# Nanobody mutants against a heavy-metal-associated domain

Target, a heavy-metal-associated domain-containing protein from Bacteroidota: METQTVEVFKTNVKQKRQAKRLLNILSQQFPLCRINFDLEDCDKILRVEGNNIRHEKITALVTGHGYRCDILE

Starting nanobody (numbered sequentially, as is the target): QVQLQESGGGLVQPGGSLRLSCAASGDTLFIPKMGWYRQAPGHQRELVAVKRYSSGAKYTESVKGRFTISRDNARKMVYLQMNSLKPEDTAVYYCNARAYTGVISVDDEDEYWGQGTQVTVSS

Computed backbone of the complex, before any changes:
């Protein structure tokens, strides 16, 4: 049985437009995941929920587009 | 959907303390914002304290220094430690949570409420 997990990241994404652009990219790479930004949190939270999430791929994508992205434990 | 269950209310003398607890359950692995509201008879429901996942807490002015909100994110719990209680703190206290509305979103949240727990401060 597959188990849903969630990965939570601290980012430096400041604007909704930037977040929406990243969400578009992330949703293409992770089409079965729930992906949300909470820019009202001081850590500009990125959250990805799904099965078998590979957090290294997420951080690589976000950093590859010029933003910081660190796992928040 | 998210269900919220409060506990910890009761009757206490002025100057006393109570700790409220709220457990979240249902279809959520992550809750971006949790908090407490209260409603006294004849008044509108008002914010008491709120805390996001990572950010610091926010409080209404009348409770600053006396009340402390905290979260256990792993257990999806929020707590309200109420010290130096006053008669004007008498109210039904409601747990509140916000959860994401969509599969893909930015700052788009639904709001959920508990059933409330009575706090009575009386000499």
């Amino acid at each position: 049985m597959e188990t849903q997990t969630v990965e939570v990241f601290k980012t430096n994404v400041k604007q909704k437009r930037q977040a929406k652009r990243l969400l578009n990219i992330l949703s293409q790479q992770f089409p079965l995941c729930r992906i949300n930004f909470d820019l009202e949190d001081c850590d500009k939270i990125l959250r990805v929920e799904g099965n078998n999430i590979r957090h290294e791929k997420i951080t690589a994508l976000v950093t590859g587009h010029g933003y910081r992205c660190d796992i928040l434990e | 959907q998210v269900q919220l269950q409060e506990s910890g209310g009761g009757l206490v003398q002025p100057g006393g303390s109570l700790r409220l607890s709220c457990a979240a359950s249902g279809d959520t692995l992550f809750i971006p914002k949790m908090g407490w509201y209260r409603q006294a008879p004849g008044h509108q429901r008002e914010l008491v304290a709120v805390k996001r996942y990572s950010s610091g807490a926010k409080y209404t002015e009348s409770v600053k220094g006396r009340f402390t909100i905290s979260r256990d994110n792993a257990r999806k719990m929020v707590y309200l430690q109420m010290n130096s209680l006053k008669p004007e703190d008498t109210a039904v206290y409601y747990c509140n949570a916000r959860a994401y509305t969509g599969v893909i979103s930015v700052d788009d949240e639904d709001e959920y409420w508990g059933q409330g727990t009575q706090v009575t401060v009386s000499s």

All structures and binding effects here were computed, and none were measured.

## Mutant 1

The nanobody mutations were serine 55 to proline (CDR2) and valine 106 to phenylalanine (CDR3). Ser55 had hydrogen-bonded to the target's Asp41 and Cys42, while Val106 lay against Lys16, Ala19, Phe37 and Leu39. When both were changed, predicted binding went down, and the starting design remained the incumbent. No reliable pose emerged. Proline lacks serine's hydrogen-bond donors, and phenylalanine may have been too bulky.

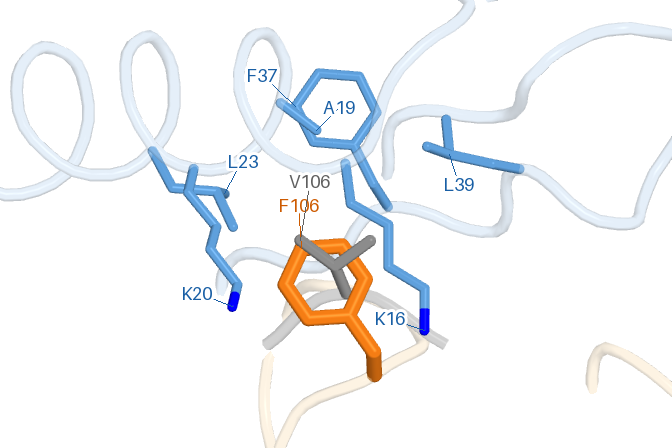
Valine 106 to phenylalanine, overlaid on the incumbent's pose near Ala19, Phe37 and Leu39, with the old side chain gray, the new orange and target residues blue. Here and below, any dashes link polar atoms that lie close in one sampled model; the text follows the consensus of the predictions, so the two can differ.

## Mutant 2

This mutant took threonine 101 to isoleucine, isoleucine 104 to valine and aspartate 110 to tyrosine, all in CDR3. Only Ile104 had steadily touched the target, at Leu23, Ser27 and Ile35. The mutations were predicted to disfavor binding and were dropped. Val104 reached only Leu23, a possible cost, though the other two changes could have acted indirectly.

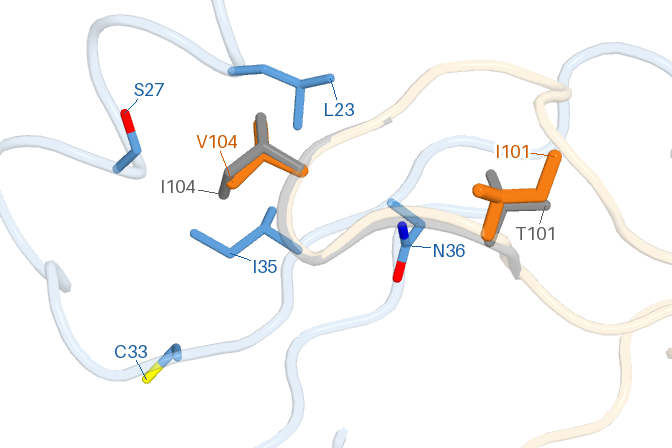
Isoleucine 104 to valine and threonine 101 to isoleucine, near target Leu23, Ser27 and Ile35.

## Mutant 3

Leucine 29 went to histidine (CDR1) and tyrosine 100 to aspartate. Leu29 had rested on the target's Gln4, Thr5, Val6 and Glu49, and Tyr100 on Asn36 and Arg47. With this pair, predicted binding weakened sharply. The model could not place the nanobody confidently. Adding a carboxylate near the target's acidic Asp38 may have contributed.

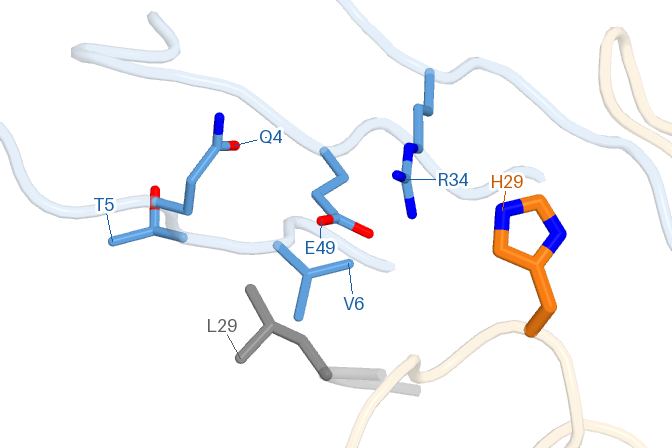
Leucine 29 to histidine, overlaid on the incumbent's pose near target Gln4, Val6 and Glu49.

## Mutant 4

The mutations were tyrosine 53 to lysine and serine 105 to glycine. Tyr53 had covered the target's Val8 and Leu72, its backbone bonding to Asp41. Ser105 had paired backbones with Ile35 and Phe37 and hydrogen-bonded to Asn36. When both were replaced, predicted binding fell steeply. The pose became uncertain, perhaps because lysine suited the hydrophobic patch poorly or glycine loosened the strand pairing.

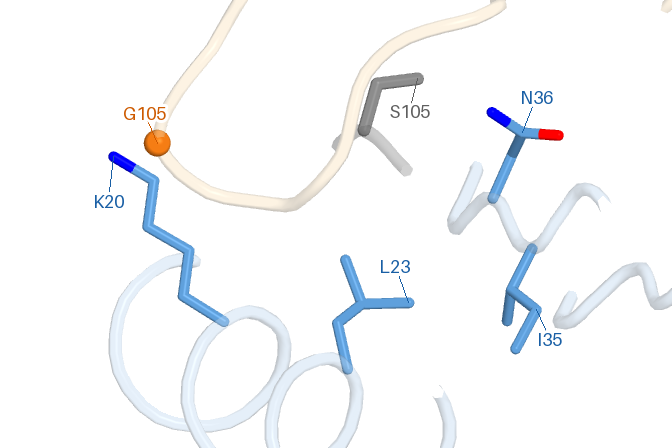
Serine 105 to glycine, overlaid on the incumbent's pose near target Ile35 and Asn36.

## Mutant 5

Leucine 29, beside the target's Gln4 to Val6, went to tyrosine, and valine 106, between its helix and Phe37, to glutamate. These interface mutations strongly disfavored predicted binding. No dependable pose remained. Burying a charge against the target's Ala19, Phe37 and Leu39 was plausibly costly, although Tyr29 could have shared the blame.

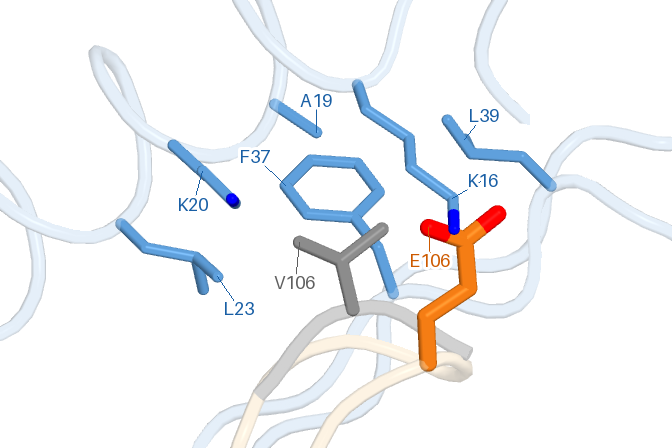
Valine 106 to glutamate, overlaid on the incumbent's pose near target Lys16, Phe37 and Leu39.

## Mutant 6

In CDR1, threonine 28 went to serine and proline 32 to lysine. Thr28 had no steady target contact, and Pro32 only grazed Asp38. With these mutations, predicted binding improved, giving a new incumbent.

Lys32 settled against the target's Asp38, while Ser28 stayed clear. The nanobody's Thr101 gained a backbone hydrogen bond to Asn36 and its Glu109 no longer sat close to Asp38, though Ser55 lost a bond to Asp41. A positive charge probably suited this acidic patch, but neither mutation was tested alone.

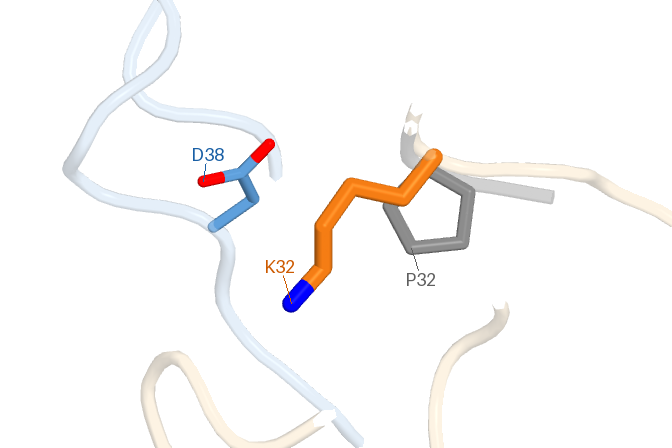
Proline 32 to lysine, beside target Asp38.

## Mutant 7

Leucine 29 went to tyrosine and tyrosine 100 to arginine. In the incumbent, Leu29 touched the target's Gln4 to Val6, and Tyr100 its Asn36, Asp38 and Arg47. Once both were changed, predicted binding dropped greatly. No convincing pose was found. Arg100 may have been repelled by the target's Arg47, or Tyr29 may have fitted poorly.

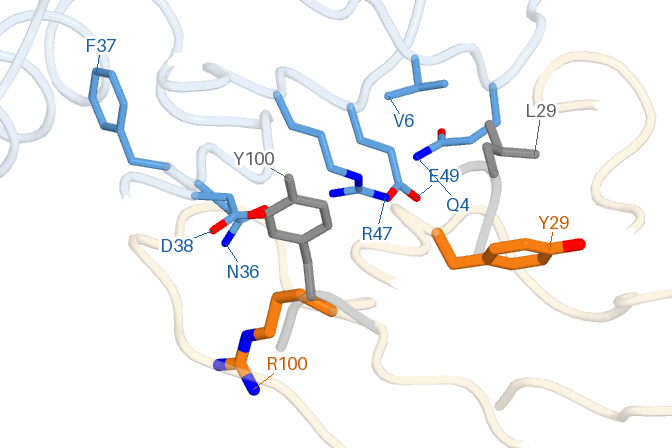
Leucine 29 to tyrosine and tyrosine 100 to arginine, overlaid on the incumbent's pose near target Val6, Asp38 and Arg47.

## Mutant 8

This mutant combined tyrosine 53 to asparagine, serine 55 to lysine and tyrosine 100 to glutamate. Tyr53 had touched the target's Asp41, Ile45 and Leu72, Ser55 had bonded to the Cys42 backbone, and Tyr100 had spanned Asn36, Asp38 and Arg47. The set was predicted to disfavor binding heavily.

Asn53 lost Leu72, Lys55 merely brushed Asp43, and Glu100 kept only Asn36. The nanobody's Arg52 also lost its salt bridge to Glu40. A poorer CDR2 fit was a likely factor.

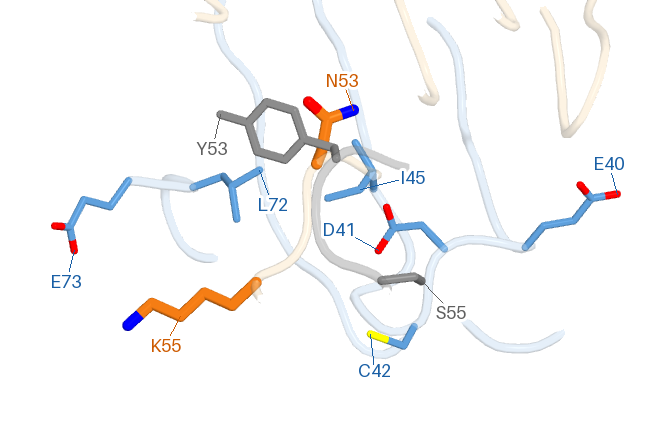
Tyrosine 53 to asparagine and serine 55 to lysine, near target Asp41, Cys42, Ile45 and Leu72.

## Mutant 9

The mutations were tyrosine 100 to alanine and valine 103 to alanine. Tyr100 had lain across the target's Asn36, Asp38 and Arg47, while Val103 touched Arg34 and paired backbones with Ile35. With both alanines, predicted binding improved, and this became the incumbent.

Ala103 kept valine's contacts, and Ala100 retained only Asn36. The nanobody's Phe30 left Val8 and gained Asn36 and Asp38, and Ser28 bonded to Glu49. Removing tyrosine may have made room for Phe30. A similar shift had accompanied Glu100, so the move alone did not ensure a gain.

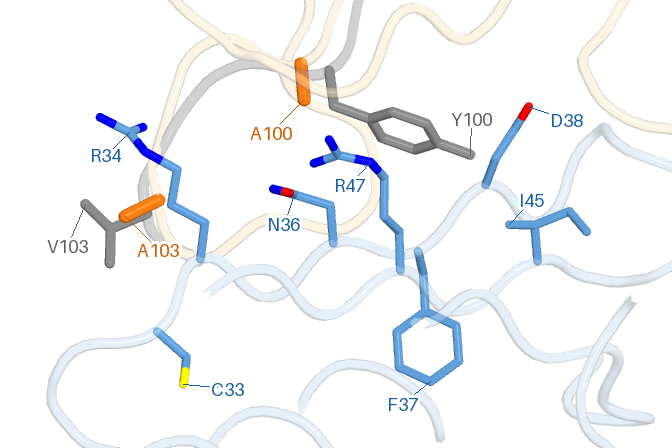
Tyrosine 100 and valine 103 to alanine, near target Arg34, Asn36 and Asp38.

## Mutant 10

Lysine 32 went to proline, threonine 101 to isoleucine and isoleucine 104 to valine. Lys32 had touched the target's Asp38 and bonded to the Phe37 backbone, Ile104 had met Leu23 and Ile35, and Thr101 had no steady partner. When all three were changed, predicted binding went far down.

Pro32 could not donate the hydrogen bond, and Val104 lost Ile35. The nanobody's Asp107 gave up a salt bridge with Lys16 and sat near Asp38. Poorer charge matching probably contributed.

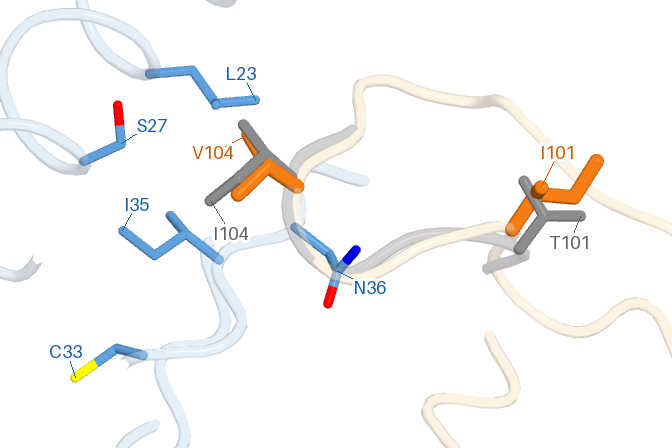
Isoleucine 104 to valine and threonine 101 to isoleucine, near target Leu23, Ile35 and Asn36.

## Mutant 11

Isoleucine 104, against the target's Leu23 and Ile35, went to leucine, and serine 105, hydrogen-bonded to Asn36, to tyrosine. These CDR3 mutations greatly disfavored predicted binding. Leu104 kept its neighbors and added Ser27. Tyr105 preserved the backbone pairing but lost the Asn36 bond, suggesting that serine's small hydroxyl side chain mattered.

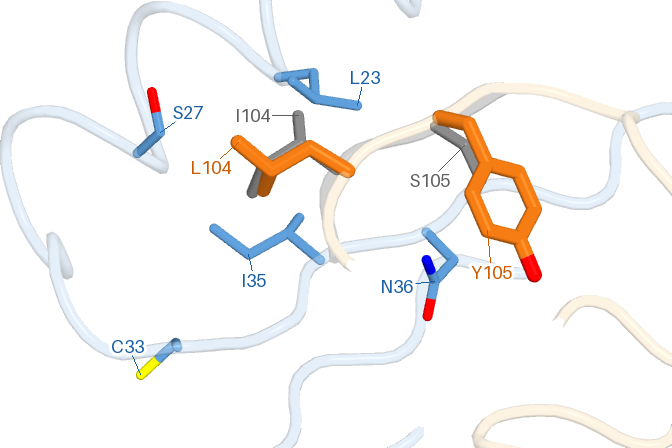
Isoleucine 104 to leucine and serine 105 to tyrosine, near target Leu23, Ile35 and Asn36.

## Mutant 12

The mutations were lysine 58 to glutamate and isoleucine 104 to valine. Lys58, in CDR2, had no steady target contact, while Ile104 touched Leu23 and Ile35. With this pair, predicted binding weakened. Val104 again lost Ile35. Glu58 made no lasting contact, but its charge may have been unwelcome on a loop facing acidic target residues.

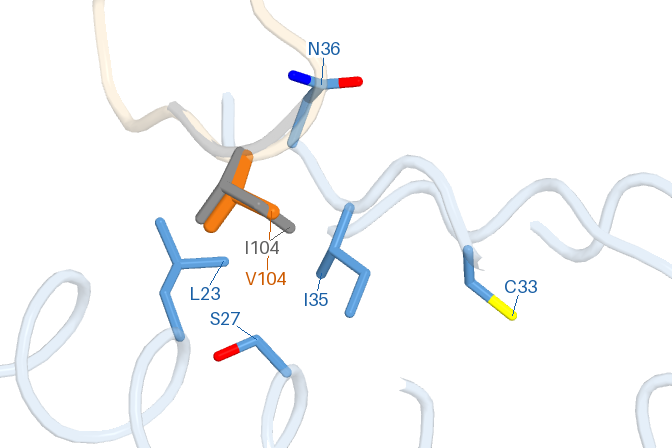
Isoleucine 104 to valine, near target Leu23 and Ile35.

## Mutant 13

Phenylalanine 30 went to tryptophan and isoleucine 104 to valine. Phe30 had nestled among the target's Asn36, Asp38, Ile45 and Arg47, and Ile104 against Leu23 and Ile35. When both were made, predicted binding went down.

Trp30 added Phe37, but Val104 kept only Leu23. The nanobody's Ser28, Ser55 and Ala100 each lost a contact, and its Glu109 approached Asp38. These costs may have outweighed the larger ring's reach.

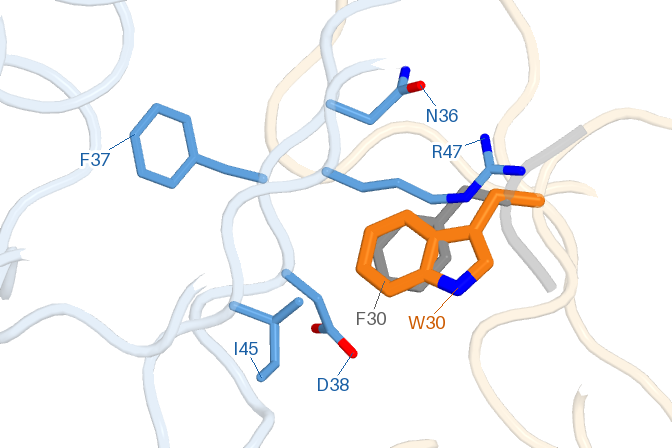
Phenylalanine 30 to tryptophan, among target Asn36, Phe37, Asp38, Ile45 and Arg47.

## Mutant 14

This mutant took tyrosine 53 to phenylalanine and valine 106 to alanine. Tyr53 had covered the target's Val8 and Leu72, and Val106 had touched Lys16, Ala19, Lys20, Leu23 and Leu39. The pair was predicted to disfavor binding severely. No trustworthy pose resulted. Alanine probably underfilled valine's site, though the missing tyrosine hydroxyl could also have mattered.

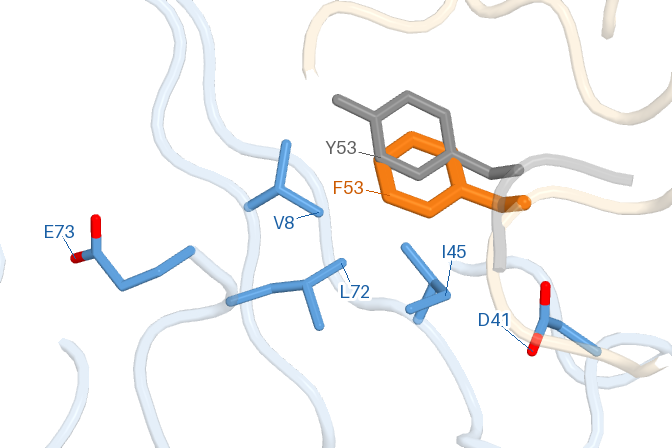
Tyrosine 53 to phenylalanine, near target Val8, Asp41 and Leu72.

## Mutant 15

Phenylalanine 30, beside the target's Ile45 and Arg47, went to arginine, and tyrosine 53, over Val8 and Leu72, to methionine. With both mutations, predicted binding weakened drastically. The nanobody could not be placed with confidence. Losing two aromatic rings and bringing a positive charge toward Arg47 were plausible causes.

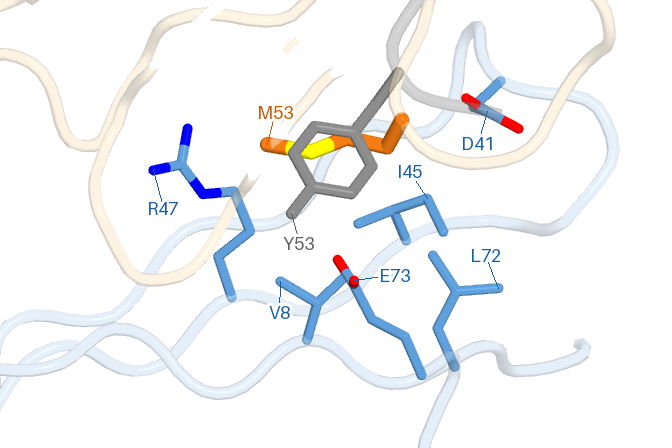
Tyrosine 53 to methionine, near target Val8, Ile45 and Leu72.

## Mutant 16

The mutations were phenylalanine 30 to tryptophan, arginine 98 to leucine and isoleucine 104 to valine. Phe30 had touched the target's Asn36, Asp38, Ile45 and Arg47, and Ile104 its Leu23 and Ile35. Arg98, in CDR3, had no steady partner there. When all three were made, predicted binding went up, and this became the incumbent.

Trp30 added Phe37, and Val104 traded Ile35 for Ser27. The nanobody's Val106 gained Phe37 and Asp107 formed a salt bridge with Lys20, while Ser28 lost Glu49. Only Leu98 distinguished this design from mutant 13, so it made the difference in this background. It had no steady target contact, so it may have acted by reshaping CDR3.

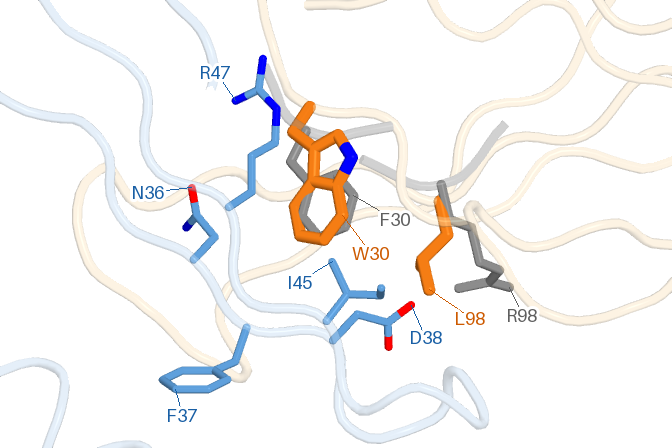
Phenylalanine 30 to tryptophan and arginine 98 to leucine, with target Asn36, Phe37, Asp38 and Arg47.

## The best design

Mutant 16 was the best overall, with a confident pose and predicted binding far better than at the start. It carried Ser28, Trp30, Lys32, Leu98, Ala100, Ala103 and Val104.

Its sequence: QVQLQESGGGLVQPGGSLRLSCAASGDSLWIKKMGWYRQAPGHQRELVAVKRYSSGAKYTESVKGRFTISRDNARKMVYLQMNSLKPEDTAVYYCNALAATGAVSVDDEDEYWGQGTQVTVSS

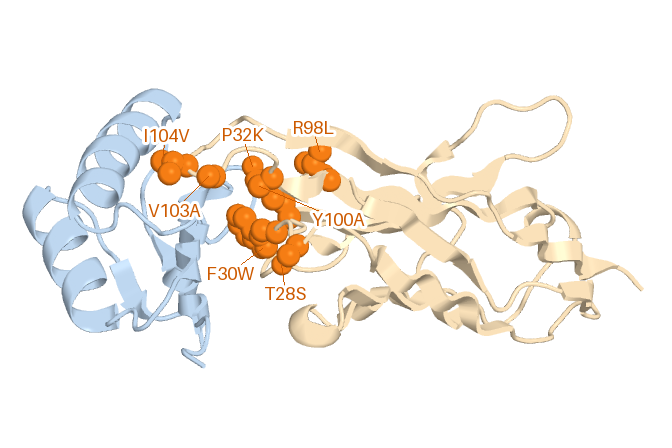
The final complex, with the target pale blue, the nanobody pale orange and mutated side chains as orange spheres.

## What the target wanted

The predictions favored a CDR3 that paired backbones with the target's Ile35 and Phe37 through nanobody positions 103 and 105. Alanine sufficed at 100 and 103, Ser105 supplied a bond to Asn36, and aliphatic residues at 104 and 106 met the helix around Leu23. Asp107 matched the target's Lys16 and Lys20. Leu98 helped from outside the interface, while Val104 succeeded only in the mutant that included it.

Elsewhere they favored an aromatic residue at nanobody position 30, Lys32 and Arg52 beside the target's Asp38, Tyr53 over Val8 and Leu72, and serines at 54 and 55 bonding to the loop from Asp41 to Asp43.

They argued against charged residues at 100, against enlarging, shrinking or charging Val106, and against replacing Leu29, Tyr53, Ser55 or Ser105. Every mutant carried several mutations, so these warnings about single positions remained inferences.